Student: The target is a YCII-related domain-containing protein from Chloroflexota, possibly just one domain of it. Its site spans helices, strands and loops, and the binder is a nanobody.

Target: MEFDRYFVVLLKKGPVWTPESSHELDTLQESHQAHIQKMADTGKMAIAGPLDAHTNPDLRGINIYYYDAFTSLEELKELVEQDPMIRIGRLTADYLTWYVPKGANFAR

Starting binder: EVQLLESGGGLVQPGGSLRLSCAASGRTLSDYSVGWFRQAPGKGREFVATISWIYGDTYYGDSVKGRFTISRDNSKNTAYLQMNSLRAEDTAVYYCAARVPSDGLSSNPEKYDYWGQGTQVTVSS

Structure prediction before any mutation:
């Protein structure tokens, strides 16, 4: 069986995450969204979105990148970890390689 | 653009329970955080509870923590406030409010852009 490959970045609540907003967190949220948009604008991101994580409420989002758009996982990590929310520990990222059978798609 | 309509208020005895509903129309609540606030006669609006729609994070006012539970039902585009162990000091008009999407939750009524008309809750013997 042949597979297409993707990098998956699983965003989670980080160690300094708090539920309350503030002016500082609103500014941080804007910077985070700008970083995600910058990653999307490279053409290297396939899809991204937030999660309603029923069993693990710490899960916040999935961002999926084309595997062959990067020379290595380390290159992806260096770019993803420029996100100001990740730098300060409000979010953390797990990195996965996702193997998808060739010809698979979302059925309608 | 989103319209909010509270329901479920009424008269209840101390120690009783009541569930408020906040039905939204015009737009889905997935674009918002939703909060409940209350106002007793002669007082300002007091924060009760809030929920981020997509993430499900919750935050409660100190006076209701442990007694009230905020929730949402995405299929009905409706938020709920389950109020248990009601006390006389819970008597107020309860307002549902919606805030344009943010990662964080807010207890500040000035951060909420859309408001319902309110529903009366009276706790009396």
């Amino acid at each position: 069986m042949e597979f297409d490959r993707y990098f998956v970045v699983l965003l989670k609540k980080g160690p300094v995450w708090t539920p309350e907003s503030s002016h500082e967190l609103d500014t941080l949220q804007e910077s985070h969204q700008a970083h995600i948009q910058k990653m999307a604008d490279t053409g290297k991101m396939a899809i991204a979105g937030p999660l309603d994580a029923h069993t693990n409420p710490d899960l916040r989002g999935i961002n999926i990148y084309y595997y062959d758009a990067f020379t290595s996982l380390e290159e992806l990590k260096e770019l993803v970890e420029q996100d100001p929310m990740i730098r300060i520990g409000r979010l953390t990222a797990d990195y996965l390689t996702w193997y998808v059978p060739k010809g698979a798609n979302f059925a309608r | 653009e989103v319209q909010l309509l509270e329901s479920g208020g009424g008269l209840v005895q101390p120690g009783g329970s009541l569930r408020l509903s906040c039905a939204a129309s015009g737009r889905t609540l997935s674009d918002y955080s939703v909060g409940w606030f209350r106002q007793a006669p002669g007082k300002g609006r007091e924060f009760v509870a809030t929920i981020s729609w997509i993430y499900g994070d919750t935050y409660y006012g100190d006076s209701v923590k442990g007694r009230f539970t905020i929730s949402r039902d995405n299929s009905k585009n409706t938020a709920y406030l389950q109020m248990n162990s009601l006390r006389a000091e819970d008597t107020a008009v309860y307002y549902c409010a919606a805030r344009v999407p943010s990662d964080g939750l807010s207890s500040n009524p000035e951060k909420y852009d859309y408001w319902g008309q309110g529903t009366q809750v009276t706790v009396s013997s």

How should I read the variants?

Tutor: All structures and effects on binding here are inferred from computer predictions, not measured. Each variant is made from, and compared with, the best design so far, the template. Numbering is sequential along each chain, not an antibody scheme, and residues are the binder's unless marked as the target's.

Student: Is binding preserved in the p.Ser102Pro variant?

Tutor: No, it's predicted to be reduced. Ser102 in CDR3 hydrogen-bonds to target Asp26. Proline lacks the hydroxyl and restricts the backbone, but the variant cannot be placed reliably, so the cause is uncertain.

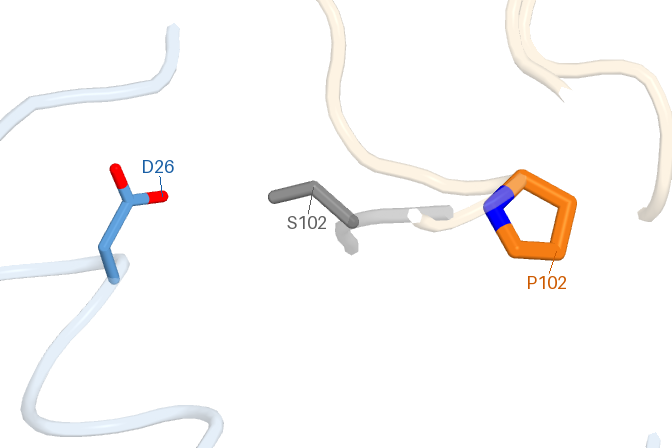
p.Ser102Pro overlaid on the template's pose near target Asp26, with the old side chain gray, the new orange and target residues blue. Here and below, any dashes link polar atoms that lie close in one sampled model; some don't hold up in repeat predictions, and the text doesn't count them.

Student: Does p.Ser102Asp improve complementarity at the interface?

Tutor: No, predicted binding is about unchanged. The hydrogen bond gives way to a like charge beside target Asp26, and Leu105 loses a hydrogen bond to target Ser21. A new salt bridge from Lys111 to target Asp26 may compensate.

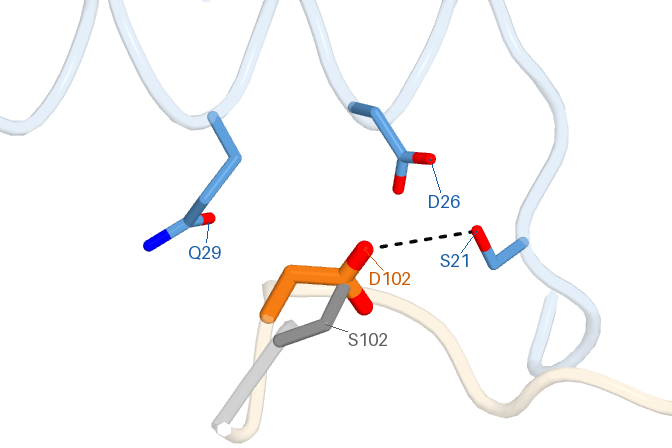
p.Ser102Asp with target Ser21, Asp26 and Gln29.

Student: What happens to binding in the p.Ile54Leu variant?

Tutor: It likely goes down sharply. Ile54 in CDR2 rests against target Pro50, while leucine yields no dependable pose. The two are equally large and similarly hydrophobic, so branching probably matters.

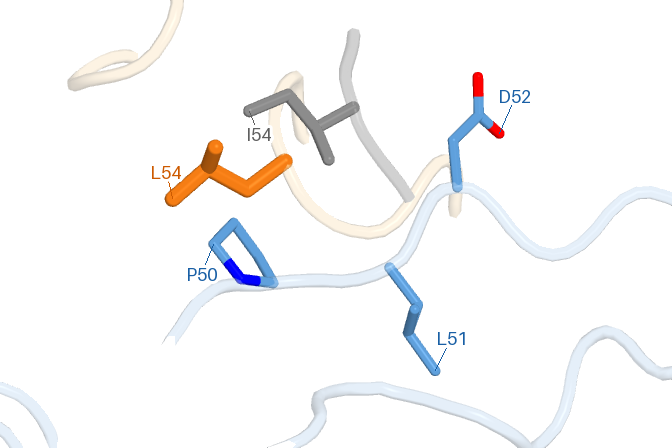
p.Ile54Leu with target Pro50, Leu51 and Asp52.

Student: Following p.Lys111Arg, how does the binder compare with the template?

Tutor: It's predicted to bind better, and becomes the template. Lys111 in CDR3 only grazes target Asp26, whereas arginine forms a salt bridge, perhaps because its longer, forked side chain reaches the carboxylate more easily.

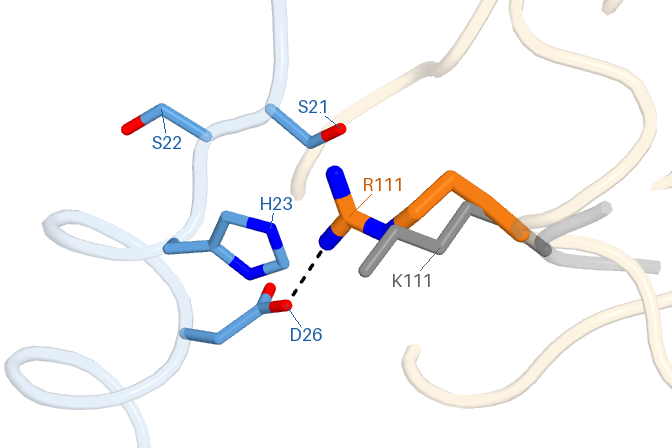
p.Lys111Arg with target His23 and Asp26.

Student: Is binding preserved in p.Tyr55Asp/p.Gly104Asp/p.Ser106Ala?

Tutor: No, it's predicted to be greatly reduced, with no reliable pose. Tyr55 in CDR2 lies against target Pro50 and Arg60, while Gly104 and Ser106 in CDR3 brush target Ser21. Losing the aromatic packing may hurt, but no replacement is isolated.

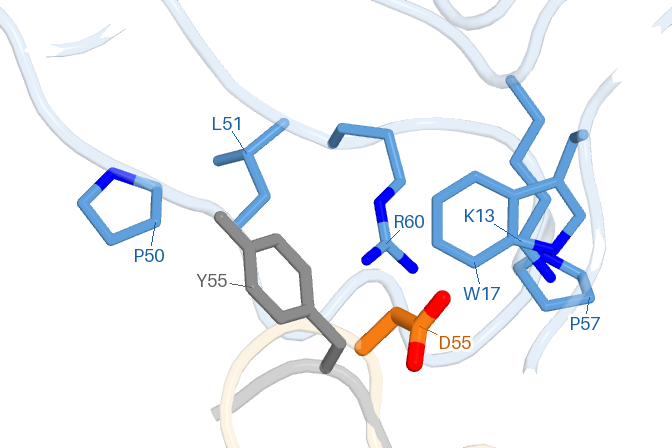
p.Tyr55Asp overlaid on the template's pose near target Pro50 and Arg60.

Student: Does p.Asp103Gly/p.Gly104Tyr/p.Leu105Ala/p.Arg111Pro improve complementarity?

Tutor: No, modelled binding worsens greatly, and placement becomes uncertain. CDR3 gives up the charges that link Asp103 to target Arg60 and Arg90 and Arg111 to target Asp26, plus the Leu105 side chain covering target Pro19. Any of these could contribute.

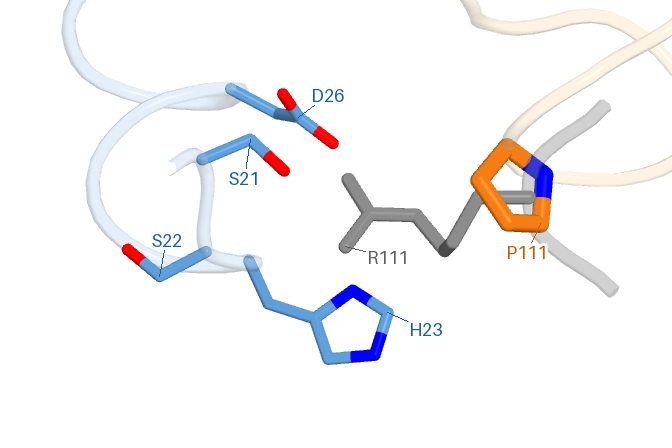
p.Arg111Pro overlaid on the template's pose near target His23 and Asp26.

Student: What happens to binding with p.Arg99Trp?

Tutor: It likely falls steeply. Arg99 in CDR3 forms a salt bridge with target Asp26, and no convincing complex emerges with tryptophan. Lost charge, added bulk or both may be responsible.

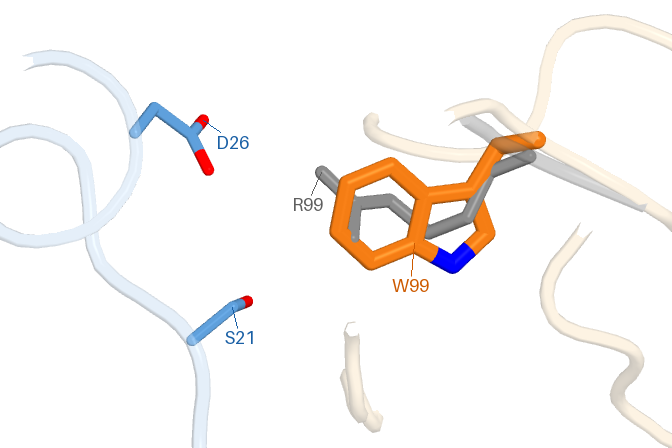
p.Arg99Trp overlaid on the template's pose near target Ser21 and Asp26.

Student: Following p.Thr28Ser/p.Pro101Phe/p.Asn108Asp/p.Arg111Lys, how does the binder compare?

Tutor: It's expected to bind comparably, so the template stays. In CDR3, Pro101 skims target Asp26 and Gln29, whereas Phe101 settles against target Pro50. Lys111 keeps the bridge to target Asp26, and Asp103 gains a backbone hydrogen bond to target Arg60. Positions 28 in CDR1 and 108 in CDR3 make no lasting contact. The contacts don't explain why these gains bring no benefit.

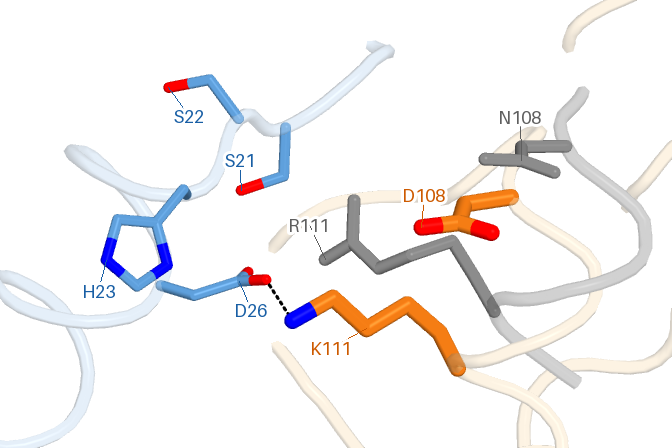
p.Arg111Lys/p.Asn108Asp with target His23 and Asp26.

Student: Is binding preserved in p.Ile54Leu/p.Tyr59Gly/p.Gly104Tyr/p.Arg111Ser?

Tutor: No, it's computed to be much reduced, without a trustworthy pose. The CDR2 ring of Tyr59 against target Glu20 is gone, as is the charge of Arg111. Leu54, already damaging alone, might suffice.

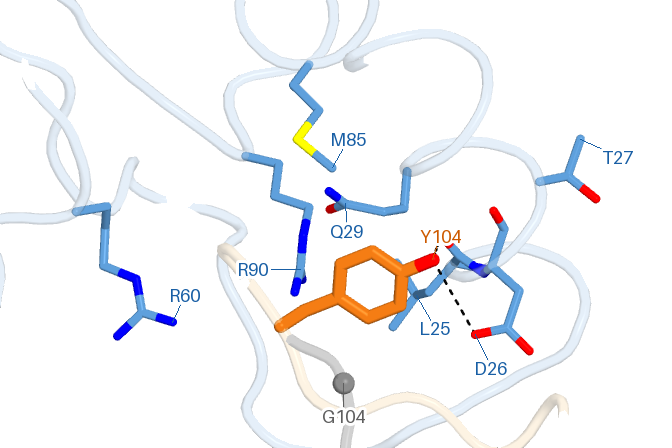
p.Gly104Tyr with target Leu25, Asp26 and Gln29.

Student: Does p.Ser52Thr/p.Asp103Ser/p.Gly104Tyr/p.Arg111Lys improve complementarity?

Tutor: No, predicted binding is far worse, and the pose is unresolved. Ser52 in CDR2 has no stable contact to lose. Ser103 cannot form salt bridges with target Arg60 and Arg90, and tyrosine may crowd the space around Gly104, but these effects can't be separated.

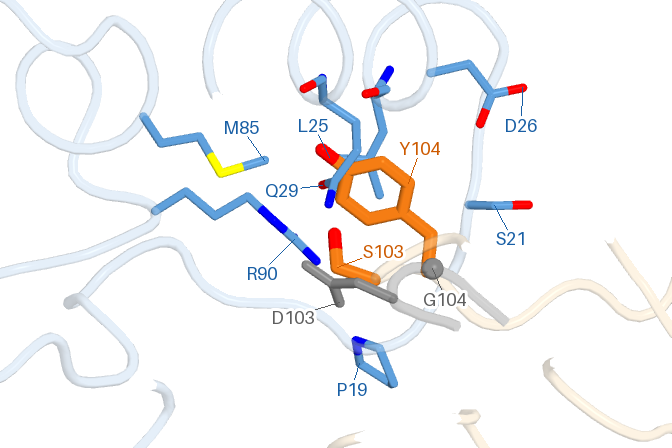
p.Gly104Tyr/p.Asp103Ser overlaid on the template's pose near target Gln29 and Arg90.

Student: What happens to binding in p.Ile54Leu/p.Tyr59Arg/p.Arg111Leu?

Tutor: It likely drops a long way. Arg59 could in principle pair with target Glu20, but no credible pose shows it. Leu111 cannot bridge to target Asp26, and Leu54 is again a suspect.

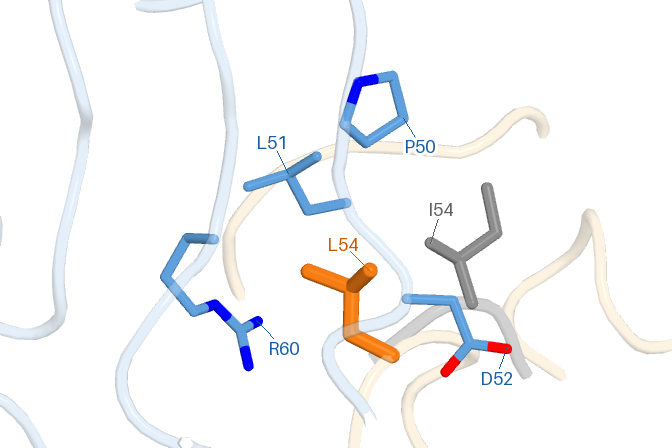
p.Ile54Leu with target Pro50, Leu51 and Arg60.

Student: Following p.Tyr59His/p.Asp103Glu/p.Gly104Trp, how does the binder compare?

Tutor: It's predicted to bind far worse, with no clear docking position. His59 shrinks the ring that meets target Glu20, and Glu103 keeps its charge but is longer. Trp104 adds bulk where glycine allows flexibility, a plausible but unproven cause.

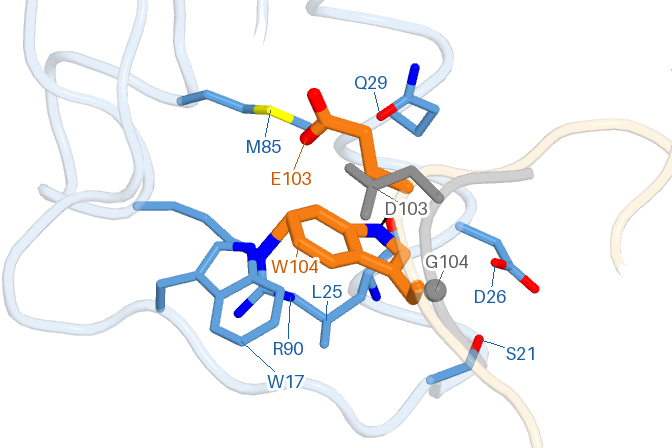
p.Asp103Glu/p.Gly104Trp with target Leu25, Gln29 and Arg90.

Student: With Arg111 in the template, is binding preserved in p.Ser102Pro?

Tutor: No, it's predicted to be greatly reduced, again without reliable placement. Ser102 has no persistent target contact in this template, which suggests a problem of loop shape more than a lost hydrogen bond.

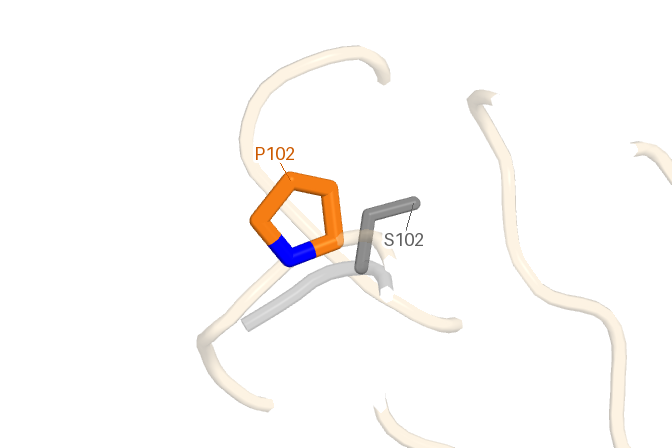
p.Ser102Pro overlaid on the template's pose, with no target residue near enough to draw.

Student: Does p.Asp31Gly/p.Tyr59Phe/p.Pro101Phe improve complementarity?

Tutor: Yes, predicted binding improves, and all three enter the template. Phe101 reaches target Pro50, Phe59 still leans on target Glu20 without the hydroxyl, and Ile54 adds contact with target Leu51. Position 31 in CDR1 makes no steady contact either way. More nonpolar packing may help, but Phe101 also appears in an earlier neutral variant, so it can't take sole credit.

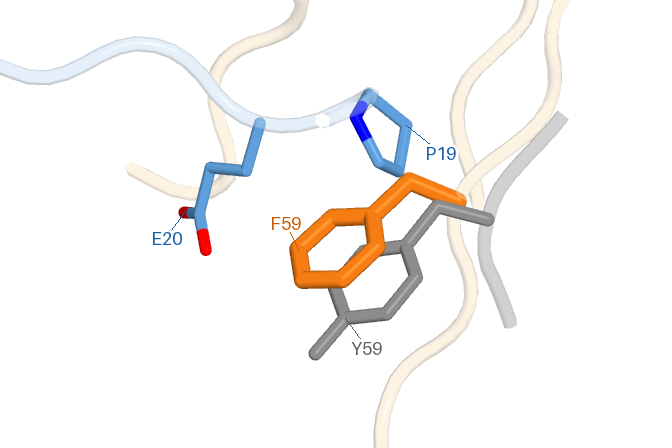
p.Tyr59Phe with target Pro19 and Glu20.

Student: What happens to binding in p.Ile54Val/p.Asp57Glu/p.Phe101His?

Tutor: It likely goes down sharply. Glu57 in CDR2 retains the salt bridges to target Lys13 and Arg60 and the contact with target Trp17. However, Val54 loses target Leu51, His101 scarcely reaches target Pro50, and Leu105 stops packing against target Pro19. Thinner packing probably outweighs new contacts from Asp103 and Arg111.

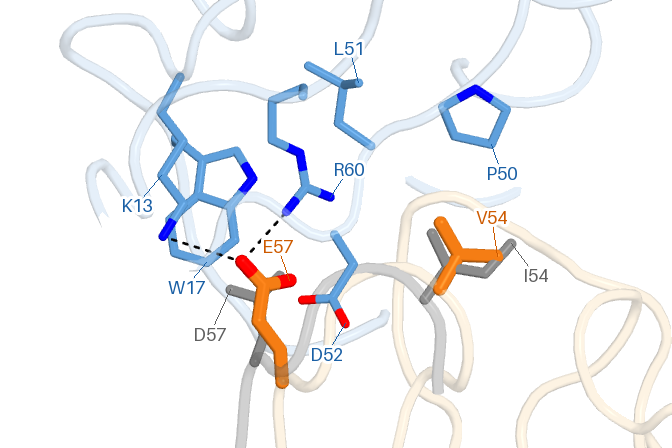
p.Asp57Glu/p.Ile54Val with target Lys13, Pro50 and Arg60.

Student: Following p.Ile54Phe/p.Tyr55Trp/p.Thr58Phe/p.Gly104His, how does the binder compare?

Tutor: It's expected to bind worse, despite added contacts. Trp55 gains hydrogen bonds to the backbone of target Leu51 and Arg60. His104 nestles against target Ser21, Leu25 and Gln29 and hydrogen-bonds to target Asp26. Phe54 loses target Leu51, and position 58 still just brushes target Pro19. The contacts don't readily explain the decline.

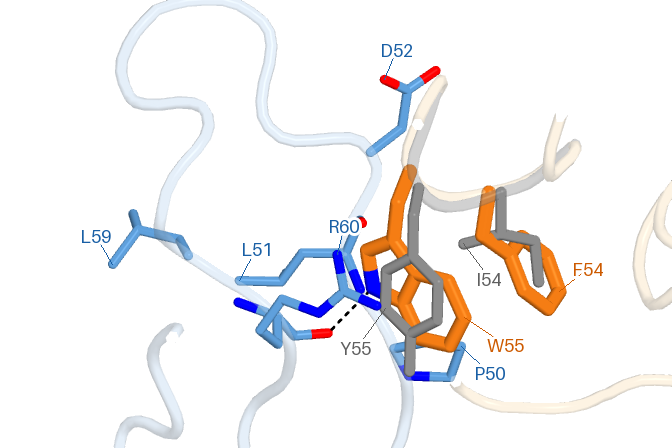
p.Tyr55Trp/p.Ile54Phe with target Pro50, Leu51 and Arg60.

Student: Is binding preserved in p.Tyr55Asn/p.Asp57Ser/p.Ser102Ala?

Tutor: No, modelled binding is much reduced, and no firm pose remains. Ser102 touches the target only lightly, so the likelier cause is losing both the Tyr55 ring and the Asp57 charge, which together engage target Arg60.

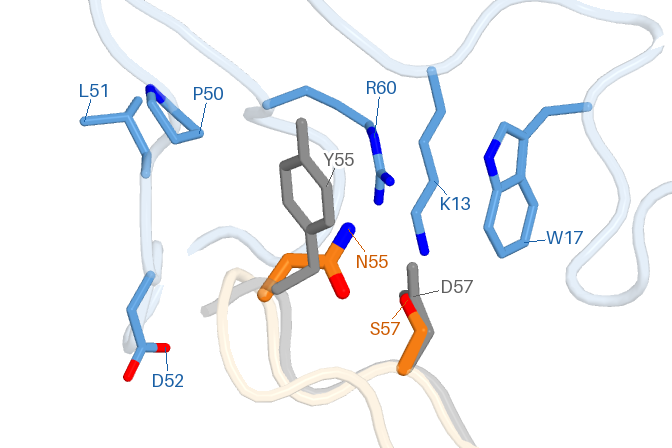
p.Tyr55Asn/p.Asp57Ser overlaid on the template's pose near target Lys13, Pro50 and Arg60.

Student: Does p.Leu105Phe improve complementarity?

Tutor: No, predicted binding worsens. Phe105 keeps the backbone hydrogen bonds with target Pro19 and Ser21. But Asp103 trades its salt bridge with target Arg90 for a backbone hydrogen bond, and Ser107 loses a hydrogen bond to target Glu20. The larger ring may displace its neighbours.

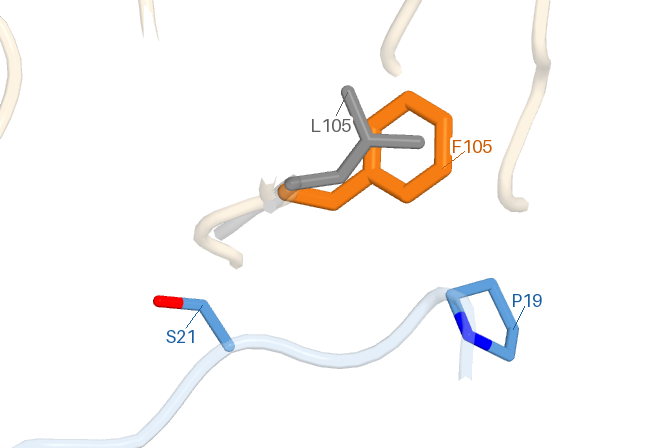
p.Leu105Phe with target Pro19 and Ser21.

Student: What happens to binding in p.Ser102Pro/p.Asp103Leu/p.Asn108Asp/p.Arg111Lys?

Tutor: It likely goes up, making this the template. Pro102 now lies against target Gln29 and Gln33, and Leu103 against target Asp26 and Gln29. Phe59 gains target Pro19, and Ser107 adds a backbone hydrogen bond to target Glu20. The salt bridges from positions 103 and 111 disappear, Leu105 lets go of target Pro19, and Asp108 has no regular partner. Since Pro102 alone hurts in earlier templates, its new neighbours may let CDR3 fit the target's helical surface differently.

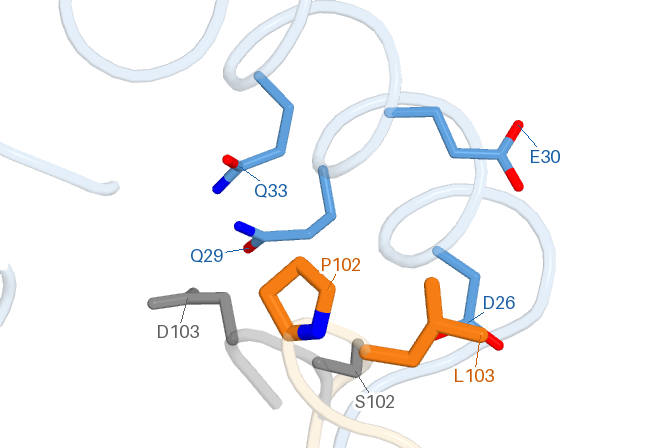
p.Asp103Leu/p.Ser102Pro near target Asp26, Gln29 and Gln33, with the old binder overlaid on the new pose.

Student: Which design is best overall?

Tutor: That one, which differs from the start by p.Asp31Gly/p.Tyr59Phe/p.Pro101Phe/p.Ser102Pro/p.Asp103Leu/p.Asn108Asp. It's predicted to bind far better than the starting binder, with moderate confidence in the modelled interface.

Final binder: EVQLLESGGGLVQPGGSLRLSCAASGRTLSGYSVGWFRQAPGKGREFVATISWIYGDTFYGDSVKGRFTISRDNSKNTAYLQMNSLRAEDTAVYYCAARVFPLGLSSDPEKYDYWGQGTQVTVSS

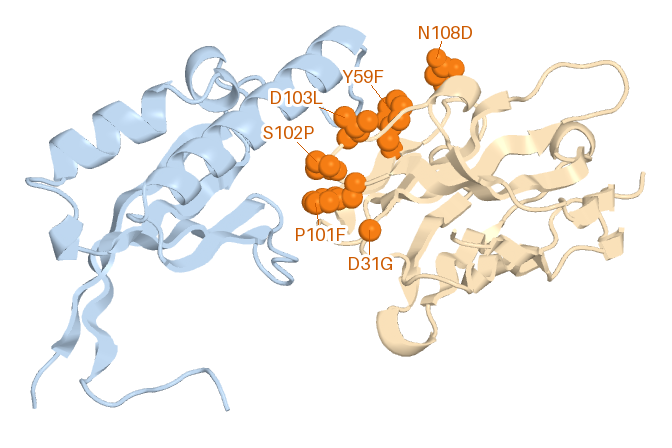
The final complex, with the target pale blue, the binder pale orange and side chains that differ from the start as orange spheres.

Student: What does this target want from a binder?

Tutor: The predictions favor nonpolar and aromatic cover for target Pro50, from Ile54, Tyr55 and Phe101, and a ring at position 59 against target Pro19 and Glu20. They retain complementary charges: Asp57 with target Lys13 and Arg60, framework Arg72 with target Asp52, and Arg99 with target Asp26. Leu105 and Ser107 hydrogen-bond to the target loop at Ser21 and Glu20, while Pro102 and Leu103, in combination, pack around target Gln29.

They disfavor leucine at 54, tryptophan at 99, phenylalanine at 105 and proline introduced alone at 102. Every variant replacing Tyr55, Asp57 or Gly104 also fares worse, though always alongside other replacements, so keeping that ring, that acid and that small residue is the cautious choice.